# Nanobody substitutions against kasugamycin N-acetyltransferase AAC(2')-IIb

Target, AAC(2')-IIb from Paenibacillaceae: MQINNNLGGGATHSNEKENPETNLMSSYKLMNMHAEALFTHDDKMRLRSINEPWPGERPAPRFFLGRTMDGKTIWRYRYDVPSSVVEQLESLIKVEPAIRDIHATPKHYESYMSLLHAEQFTMGPCYHVPDTYLADASSEKTVTITKENITKWDCSGFEWLASEIEYAQPCVAIVHHEQIVSLCRSVRISCHAHEAGLETLHDFRGQGYAAHVVASWAQAVRRIGAIPLYSTFCDNFSSQRVATKANLPIYGVNFTIR

Starting nanobody binder, numbered sequentially along its chain: EVQLVESGGGLVQPGGSLRLSCAASGFTFSDSIMSWVRQAPGKGLEWVATIYQDESDIDYVDSVKGRFTISRDNAKKSLYLQMNSLRAEDTAVYYCAALRQTNSWLYLTIVYRGQGTLVTVSS

Here is the predicted structure of the unmutated complex.
């Protein structure tokens, strides 16, 4: 339905009574922004690396297929996939049916795997955080965590955060007695979109903190002019449950072969 | 409290073999994705191999495929790297690393890294 703004470019709402057909960000547009946040690309839009900050480039998957809820597909290949294989993959992609079940594999997944000599694939749903999203939790206050203030907080259970924090912005957290207990921060960043990374300490789960920090993080992402996105794995039921409880709209499903 | 202790490095001739081991403590090893990274003299860190919690889900950097084998023993909380057909270019300090996933698709971050073990390949 509504409002995920814009095709191909920014658009602004005018005085529309009722609206909601114009300037919505289509699932196709969201999936393209998602791919741009997940991966680095060469000048021919072929995949190079997974877009993450730690040392040593990790290669991107050889094949990325994003199936959207509005019945479209986008795809990407790594730079080292032979053109003859690309041609065969593309002929199959063009006849992929629209998604009917977000947990079902692409119709041609066995052929994709055969063409790439792969034994495994990874698949998972993609959600966005709409600008109308309101957390139902009470008003636990969130704080912004930065490189400059991270030493103020007790980071037990989040010892890794200091190594990411300069990149992983915005980062918002719920704090109890000076201890960070739940946080959401940008783990993949492009000029158009940020991907959520969400963590809650075990003893603080089940209290609505995850949905609260996702909402606060999404507001911070929108304030800097980017679109907040949330993706996960098909077998990560806990993360999918967070998205469901937060009523995050699904826009598509990833499929990758390394 | 968290410790990753690498061993098995040393001096070896080109074409030789070494087996690196990493003993882990202070965290739930079987829930962690484990990796070897290396740093050649004067160079940055290079990712070498990753093994997921499912011991059959493995990735290598292209330069070591067919020569190196990563493995893990969750009961012993140990990570291994069998290095065969060693080349001078494999000379580096090798680090055992524990990685963490988040909800985000394909994301991995290093949460713990050991002090490393030196491998020198020279004649």
């Amino acid at each position: 339905m509504q409002i995920n703004n814009n095709l191909g470019g920014g658009a602004t709402h005018s005085n529309e009574k009722e609206n909601p057909e114009t300037n919505l960000m289509s699932s196709y547009k969201l999936m393209n922004m998602h791919a741009e946040a997940l991966f680095t690309h060469d000048d021919k839009m072929r995949l190079r690396s997974i877009n993450e900050p730690w040392p040593g480039e990790r290669p991107a998957p050889r094949f990325f297929l994003g199936r959207t809820m509005d019945g479209k597909t986008i795809w990407r290949y790594r730079y080292d996939v032979p053109s003859s294989v690309v041609e065969q993959l593309e002929s199959l992609i063009k006849v992929e049916p629209a998604i009917r079940d977000i947990h079902a594999t692409p119709k041609h997944y066995e052929s994709y795997m055969s063409l790439l000599h792969a034994e495994q694939f990874t698949m998972g749903p993609c959600y966005h955080v709409p600008d109308t999203y309101l957390a139902d939790a009470s008003s636990e206050k969130t704080v912004t965590i930065t490189k400059e203030n991270i030493t103020k907080w007790d980071c037990s259970g989040f010892e890794w955060l200091a190594s990411e924090i300069e990149y992983a912005q915005p980062c918002v957290a719920i704090v109890h007695h000076e201890q960070i207990v739940s946080l959401c921060r940008s783990v993949r960043i492009s000029c158009h979109a940020h991907e959520a990374g969400l963590e809650t300490l075990h003893d603080f789960r089940g209290q609505g903190y995850a949905a609260h920090v996702v909402a606060s993080w999404a507001q911070a992402v929108r304030r800097i002019g980017a679109i907040p996105l949330y993706s996960t794995f098909c077998d990560n039921f806990s993360s999918q449950r967070v998205a469901t409880k937060a009523n995050l709209p699904i826009y598509g499903v990833n499929f990758t072969i390394r | 409290e968290v410790q990753l202790v690498e061993s098995g490095g040393g001096l070896v001739q080109p074409g030789g073999s070494l087996r690196l081991s990493c003993a882990a403590s202070g965290f739930t090893f079987s829930d962690s994705i484990m990796s070897w990274v290396r740093q050649a003299p004067g160079k940055g860190l290079e990712w070498v191999a990753t093994i997921y919690q499912d011991e059959s889900d493995i990735d290598y950097v292209d330069s070591v495929k067919g020569r190196f084998t990563i493995s893990r023993d969750n009961a012993k909380k140990s990570l291994y790297l069998q290095m065969n057909s060693l080349r001078a270019e494999d000379t580096a300090v090798y680090y055992c690393a524990a990685l963490r996933q988040t909800n985000s698709w394909l994301y991995l971050t290093i949460v713990y890294r050991g002090q490393g073990t030196l491998v020198t390949v020279s004649s």

All structures and outcomes here come from computation, and none reflects a measured affinity.

## CDR3 and its neighbor CDR2

Q: Binder residues Y52 in CDR2 and S104 in CDR3 only graze the target, the first at R58 and the second around V187, A196 and S231. What do Y52F and S104G do together?

A: Predicted affinity is much lower than for the parent sequence, meaning the best design so far, which stays in place until a candidate beats it. The candidate cannot be placed reliably on the target, so its contacts offer no explanation, and neither substitution can be singled out.

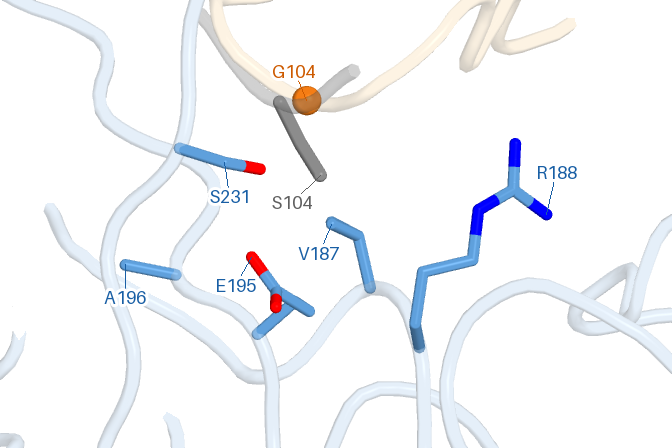
S104G near target V187, R188 and A196, with the old side chain gray, the new one orange and target residues blue. Dashes in these pictures mark polar contacts in a single prediction; the description keeps to bonds found in a majority of the models.

Q: In CDR3, W105 covers a broad target patch including L38, T122, S231, F233 and N254, while L106 rests against target F39 and I50. How does W105P with L106F fare?

A: Predicted affinity is about the same. P105 touches only target S231 and F233, whereas F106 adds target L38, P61 and T256. The phenyl ring may compensate for the missing indole, or the indole may contribute less than its size suggests.

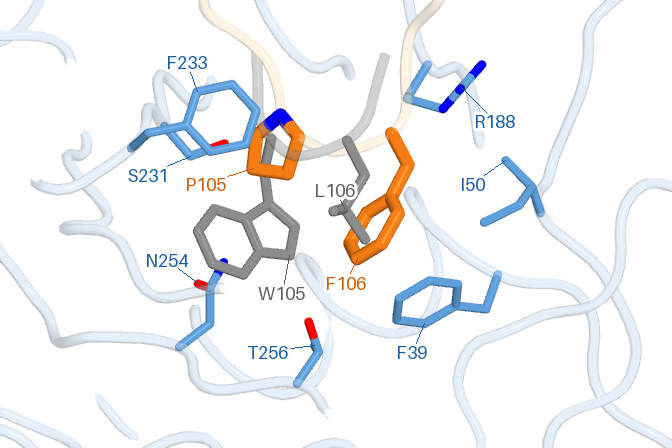
W105P and L106F beside target F39, I50, S231 and F233.

Q: R100 in CDR3 lies against target W160 and forms a salt bridge with target E199, while binder S104 makes only glancing contacts. What follows from R100Y with S104F?

A: This candidate has much lower predicted affinity and no trustworthy modelled complex. Losing the charge pair could be responsible, as could forcing a ring into the space of a serine.

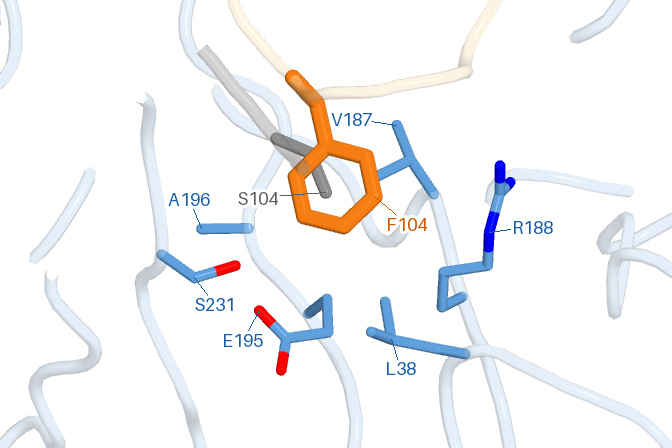
S104F among target L38, V187, R188 and S231.

Q: N103 in CDR3 hydrogen-bonds to the target backbone at A196, L198 and S231, and leans on target Y230. What does N103Y do?

A: It lowers predicted affinity, and the binder's placement becomes uncertain. A compact amide can both donate and accept hydrogen bonds, and the much longer tyrosine probably cannot meet the same backbone groups.

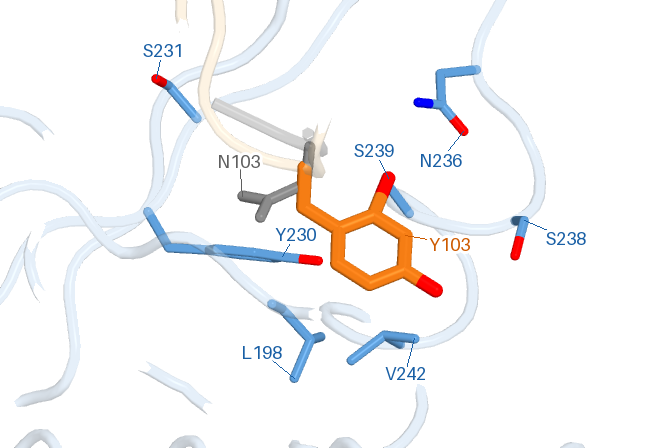
N103Y near target L198, Y230, S231 and S239.

Q: Besides touching target F39 and I50, binder L106 hydrogen-bonds through its backbone to target R58 and R188. What happens with L106G?

A: There is little change in predicted affinity. Glycine keeps only the bond to target R58, but binder W105 now reaches target F39, I50 and P61. The neighboring tryptophan appears to cover the vacated hydrophobic surface.

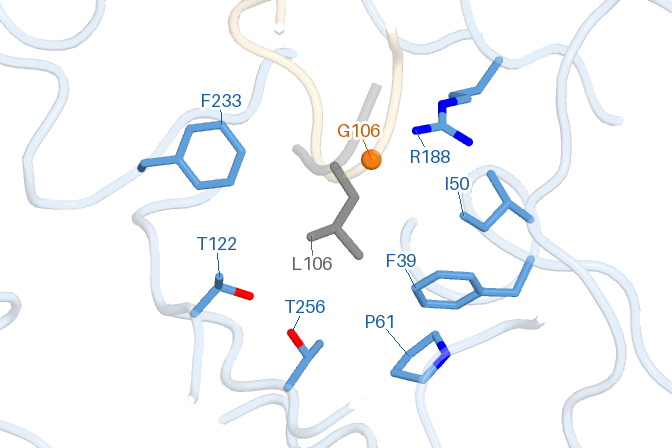
L106G beside target F39, I50, P61 and R188.

## The CDR2 edge and the center of CDR3

Q: Neither D54 nor E55 in CDR2 has a lasting contact with the target. What is the effect of D54S with E55P?

A: Predicted affinity is higher, and both substitutions enter the parent sequence. The new residues make no steady contact either, but binder Y52 now meets target R258 and binder N103 bonds to target N236, while some other contacts disappear. Proline may restrict the loop's shape, or removing two negative charges may help. The effect seems indirect and cannot be assigned to either substitution alone.

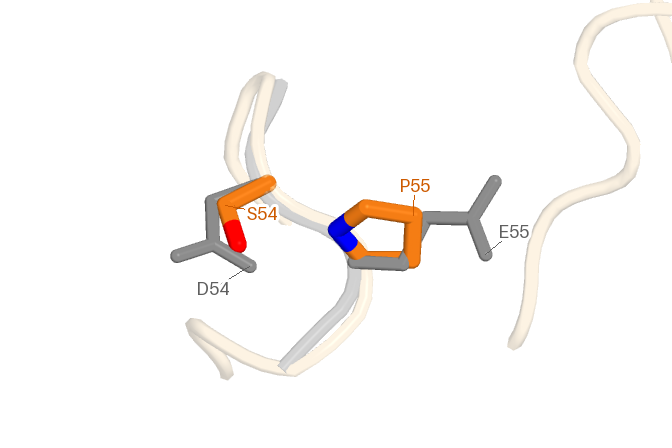
D54S and E55P, with the old binder laid onto the new pose and no target residue close enough to draw.

Q: In this parent sequence, binder W105 contacts target L38, F64, T122, F233 and others, and its backbone bonds to target R188 and S231. What does W105P do alone?

A: Predicted affinity holds roughly level. Proline lacks those backbone bonds but still sits against target S231, T232 and F233, and binder L106 picks up target P61. The large indole seems dispensable, at least when a rigid ring replaces it.

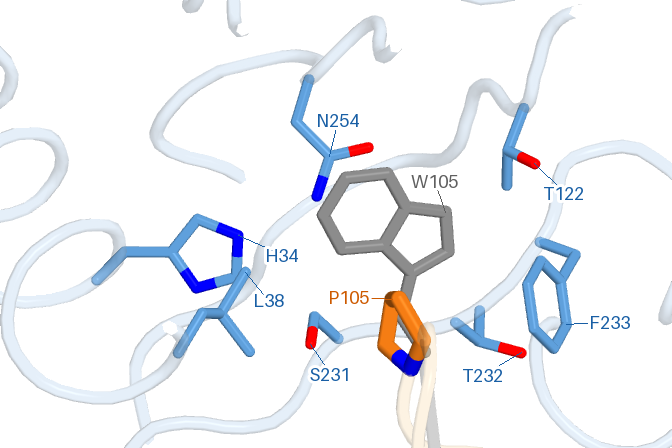
W105P near target L38, S231, T232 and F233.

Q: D57 in CDR2 forms a salt bridge with target R258. How does D57E compare?

A: The candidate's predicted affinity is lower. E57 lies against target Q120, and the salt bridge is gone. The charge is unchanged, so the extra methylene probably puts the carboxylate out of position.

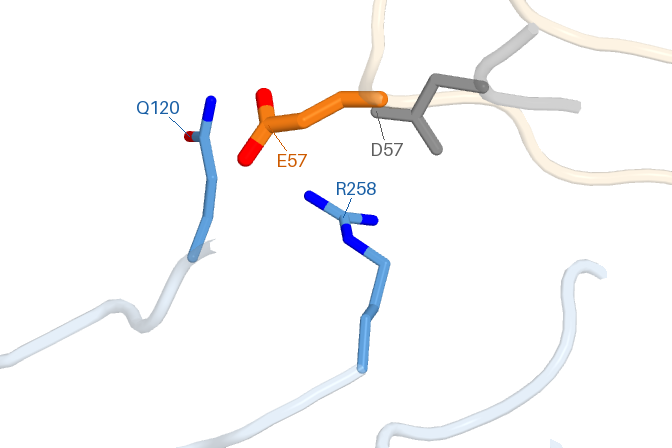
D57E with target Q120 and R258.

Q: Y107 in CDR3 touches target E52, V187 and R188 and hydrogen-bonds to target E164. What comes of Y107A?

A: Predicted affinity is essentially unchanged. Alanine retains only the contact with target V187, suggesting that the aromatic ring brings little net benefit among these charged neighbors.

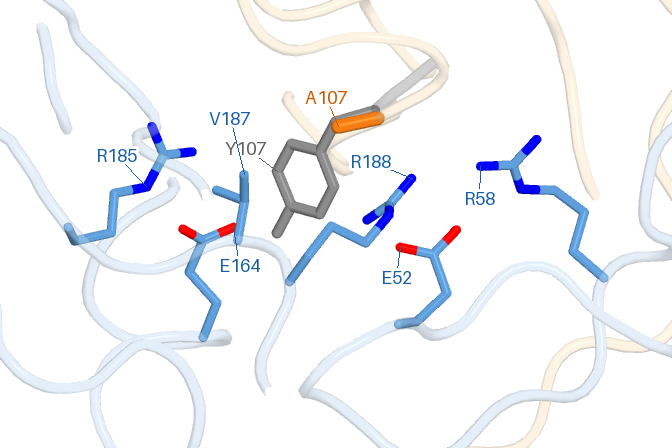
Y107A near target E52, E164, V187 and R188.

## Around target F39, I50 and R258

Q: Binder L106 now rests on target F39, with backbone bonds to target R58 and R188. What does L106V do?

A: It gives much lower predicted affinity. Valine keeps both bonds and touches target I50 in place of F39. Glycine is tolerated in the earlier parent sequence, so lost bulk is an unlikely sole cause. Branching close to the backbone may strain the loop, though the contacts do not establish this.

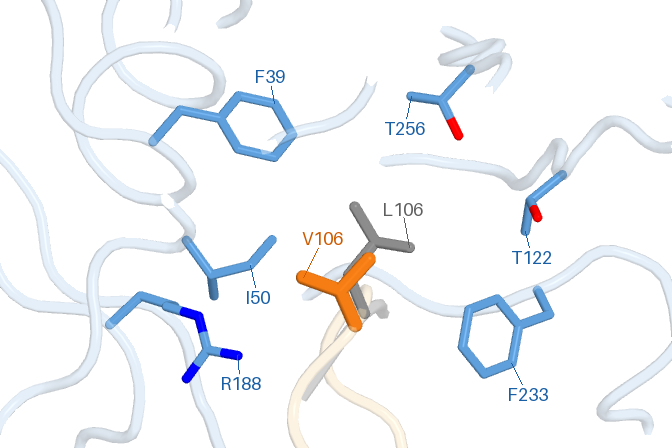
L106V beside target F39, I50 and R188.

Q: Binder Y52 lies against target R258, and binder L106 against target F39. What happens when Y52W and L106Y enlarge both?

A: Predicted affinity comes out far lower. W52 still meets target R258, while Y106 spreads over target L38, F39, I50 and T256 and hydrogen-bonds to T256. These added contacts do not explain the result. Crowding by either ring, or the cost of burying a hydroxyl, may outweigh them.

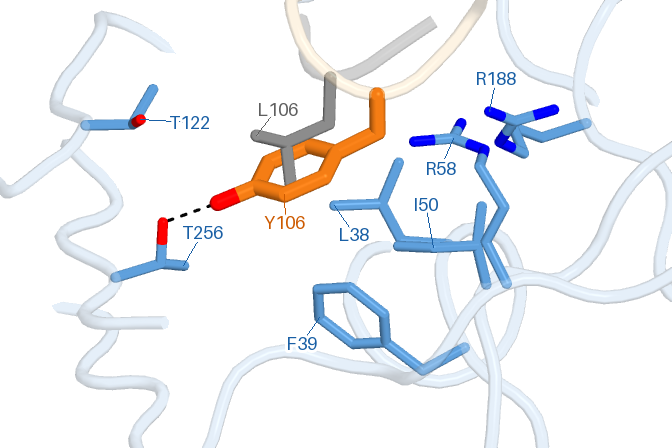
L106Y among target L38, F39, I50 and T256.

Q: What if Y52V alone replaces the binder ring that lies against target R258?

A: Much lower predicted affinity results. V52 has no stable target contact, and several CDR3 hydrogen bonds rearrange. An aromatic face suits arginine's flat, charged group, and valine is probably too short to reach it.

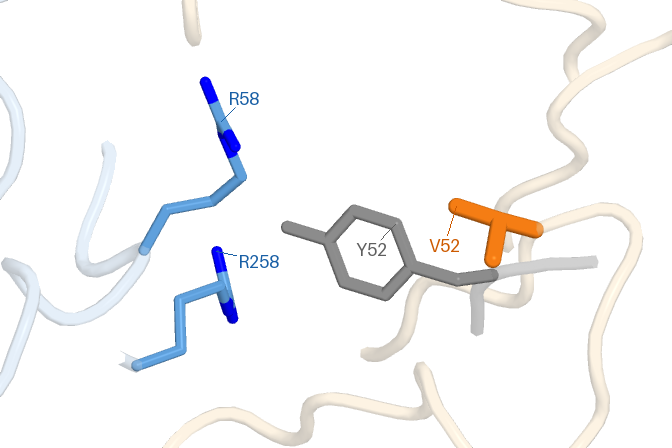
Y52V with target R58 and R258.

## CDR3 and the charged target surface

Q: Binder R100 pairs with target E199, and binder S104 now hydrogen-bonds to the backbone of target A196. How does R100Y with S104Y fare?

A: Predicted affinity is far lower, and no dependable binding arrangement emerges. As with R100Y and S104F, a lost charge and added bulk arrive together, so either or both could be the cause.

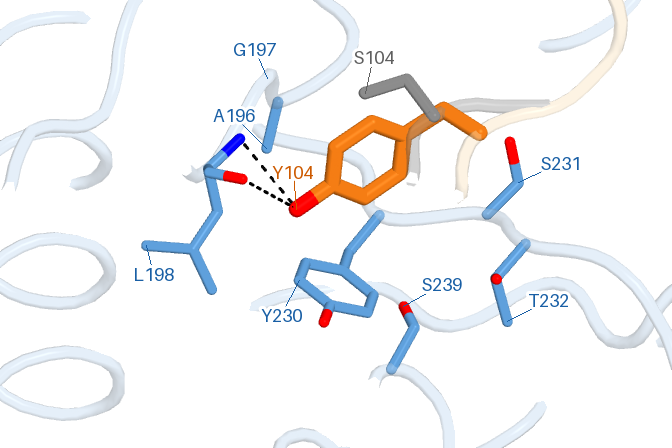
S104Y near target A196, G197, L198 and S231.

Q: Binder Y107 sits against target E52, V187 and R188, with a hydrogen bond to target E164. What is the effect of Y107K?

A: The candidate has higher predicted affinity, and Y107K joins D54S and E55P in the parent sequence. Lysine forms salt bridges with target E52 and E164 and still touches V187. These attractions seem to outweigh the nearby positive charge of target R185. Since alanine makes little difference here, the gain likely comes from the new charge more than from removing the ring.

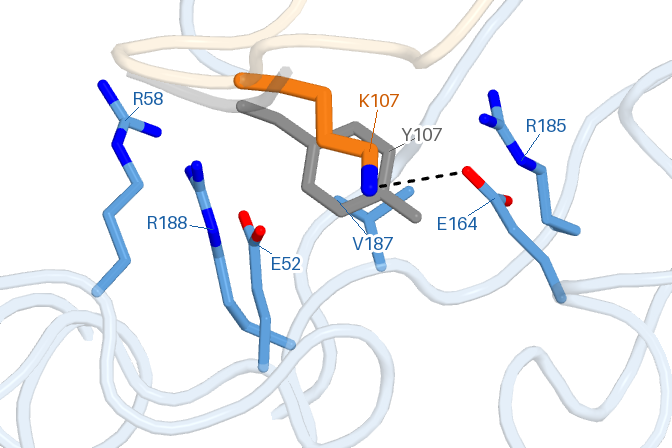
Y107K near target E52, E164, R185 and V187.

Q: Binder D57 pairs with target R258, while binder W105 covers the target patch around T122, S231 and F233. What do D57N and W105N do together?

A: They leave predicted affinity much lower. N57 trades the salt bridge for hydrogen bonds to target Q120 and R258, and N105 touches only target F233. Binder K107 also loses its bridge to target E52. Both the missing charge and a polar amide on a partly hydrophobic patch are plausible causes, and this candidate cannot separate them.

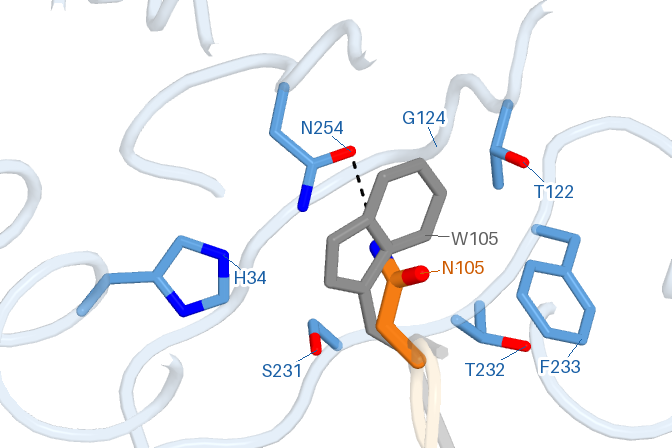
W105N near target T122, S231, F233 and N254.

Q: Binder L106 contacts both target F39 and I50 in the current parent sequence. How does the similarly sized L106N compare?

A: Its predicted affinity is lower. Asparagine preserves the backbone bonds and the contact with target I50 but loses F39. An amide probably pays to shed water beside this hydrophobic surface, a cost that glycine avoids.

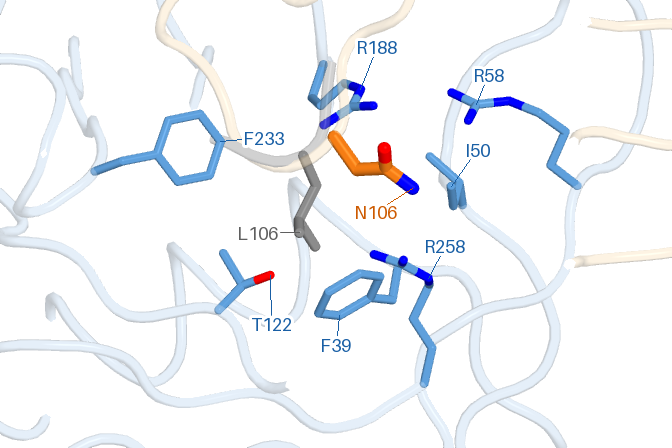
L106N beside target F39, I50, R58 and R188.

Q: The hydroxyl of binder S104 bonds to the backbone of target A196. What does S104G do alone?

A: Predicted affinity is much lower. Glycine loses that bond and only brushes the target, while binder N103 loses its bonds to target T232 and S239. Serine likely anchors this part of CDR3, which glycine may also make more flexible.

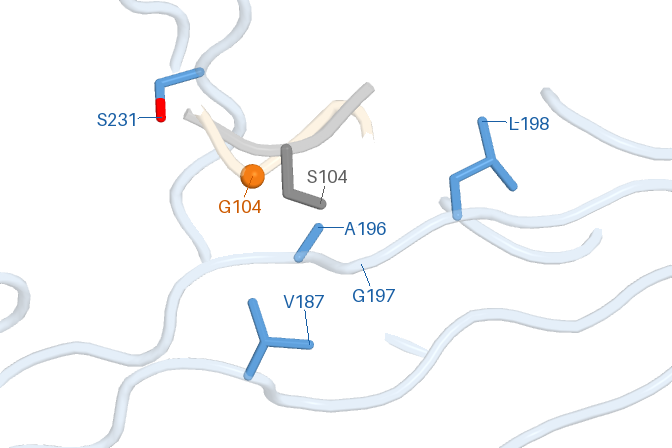
S104G near target V187, A196, L198 and S231.

## What this target wants from a binder

The best design carries D54S, E55P and Y107K. Its predicted affinity is much higher than that of the starting nanobody, and its interface is modelled with confidence.

Final sequence: EVQLVESGGGLVQPGGSLRLSCAASGFTFSDSIMSWVRQAPGKGLEWVATIYQSPSDIDYVDSVKGRFTISRDNAKKSLYLQMNSLRAEDTAVYYCAALRQTNSWLKLTIVYRGQGTLVTVSS

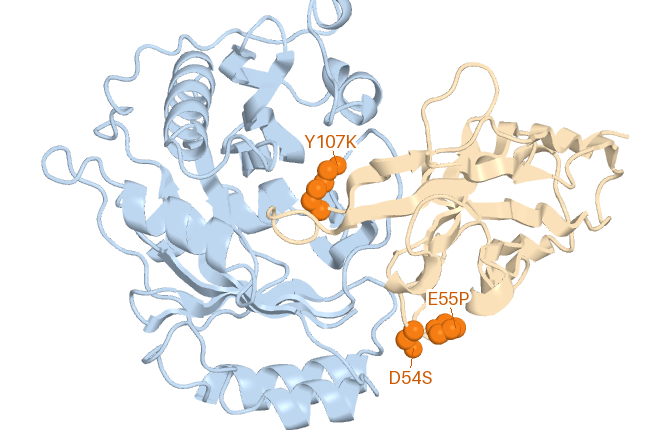
The whole final complex, with the target pale blue, the binder pale orange and side chains that differ from the start as orange spheres.

In CDR3, the predictions favor small polar side chains that bond to the target backbone, N103 and S104, and a positive K107 reaching target E52 and E164. Keeping binder R100 opposite target E199 is prudent, although it is never varied alone. Binder position 105 accepts tryptophan or proline. Position 106 accepts leucine and, in the starting sequence, glycine, or phenylalanine alongside W105P.

In CDR2, they favor an aromatic Y52 and a short, acidic D57 against target R258, with S54 and P55 together just outside the contact surface.

The predictions argue against tyrosine at binder position 103, glycine at 104, valine or asparagine at 106, valine at 52 and glutamate at 57. They also disfavor R100Y with an aromatic residue at 104, Y52W with L106Y, and D57N with W105N. Overall, they favor well-placed charges and hydrogen bonds over added bulk.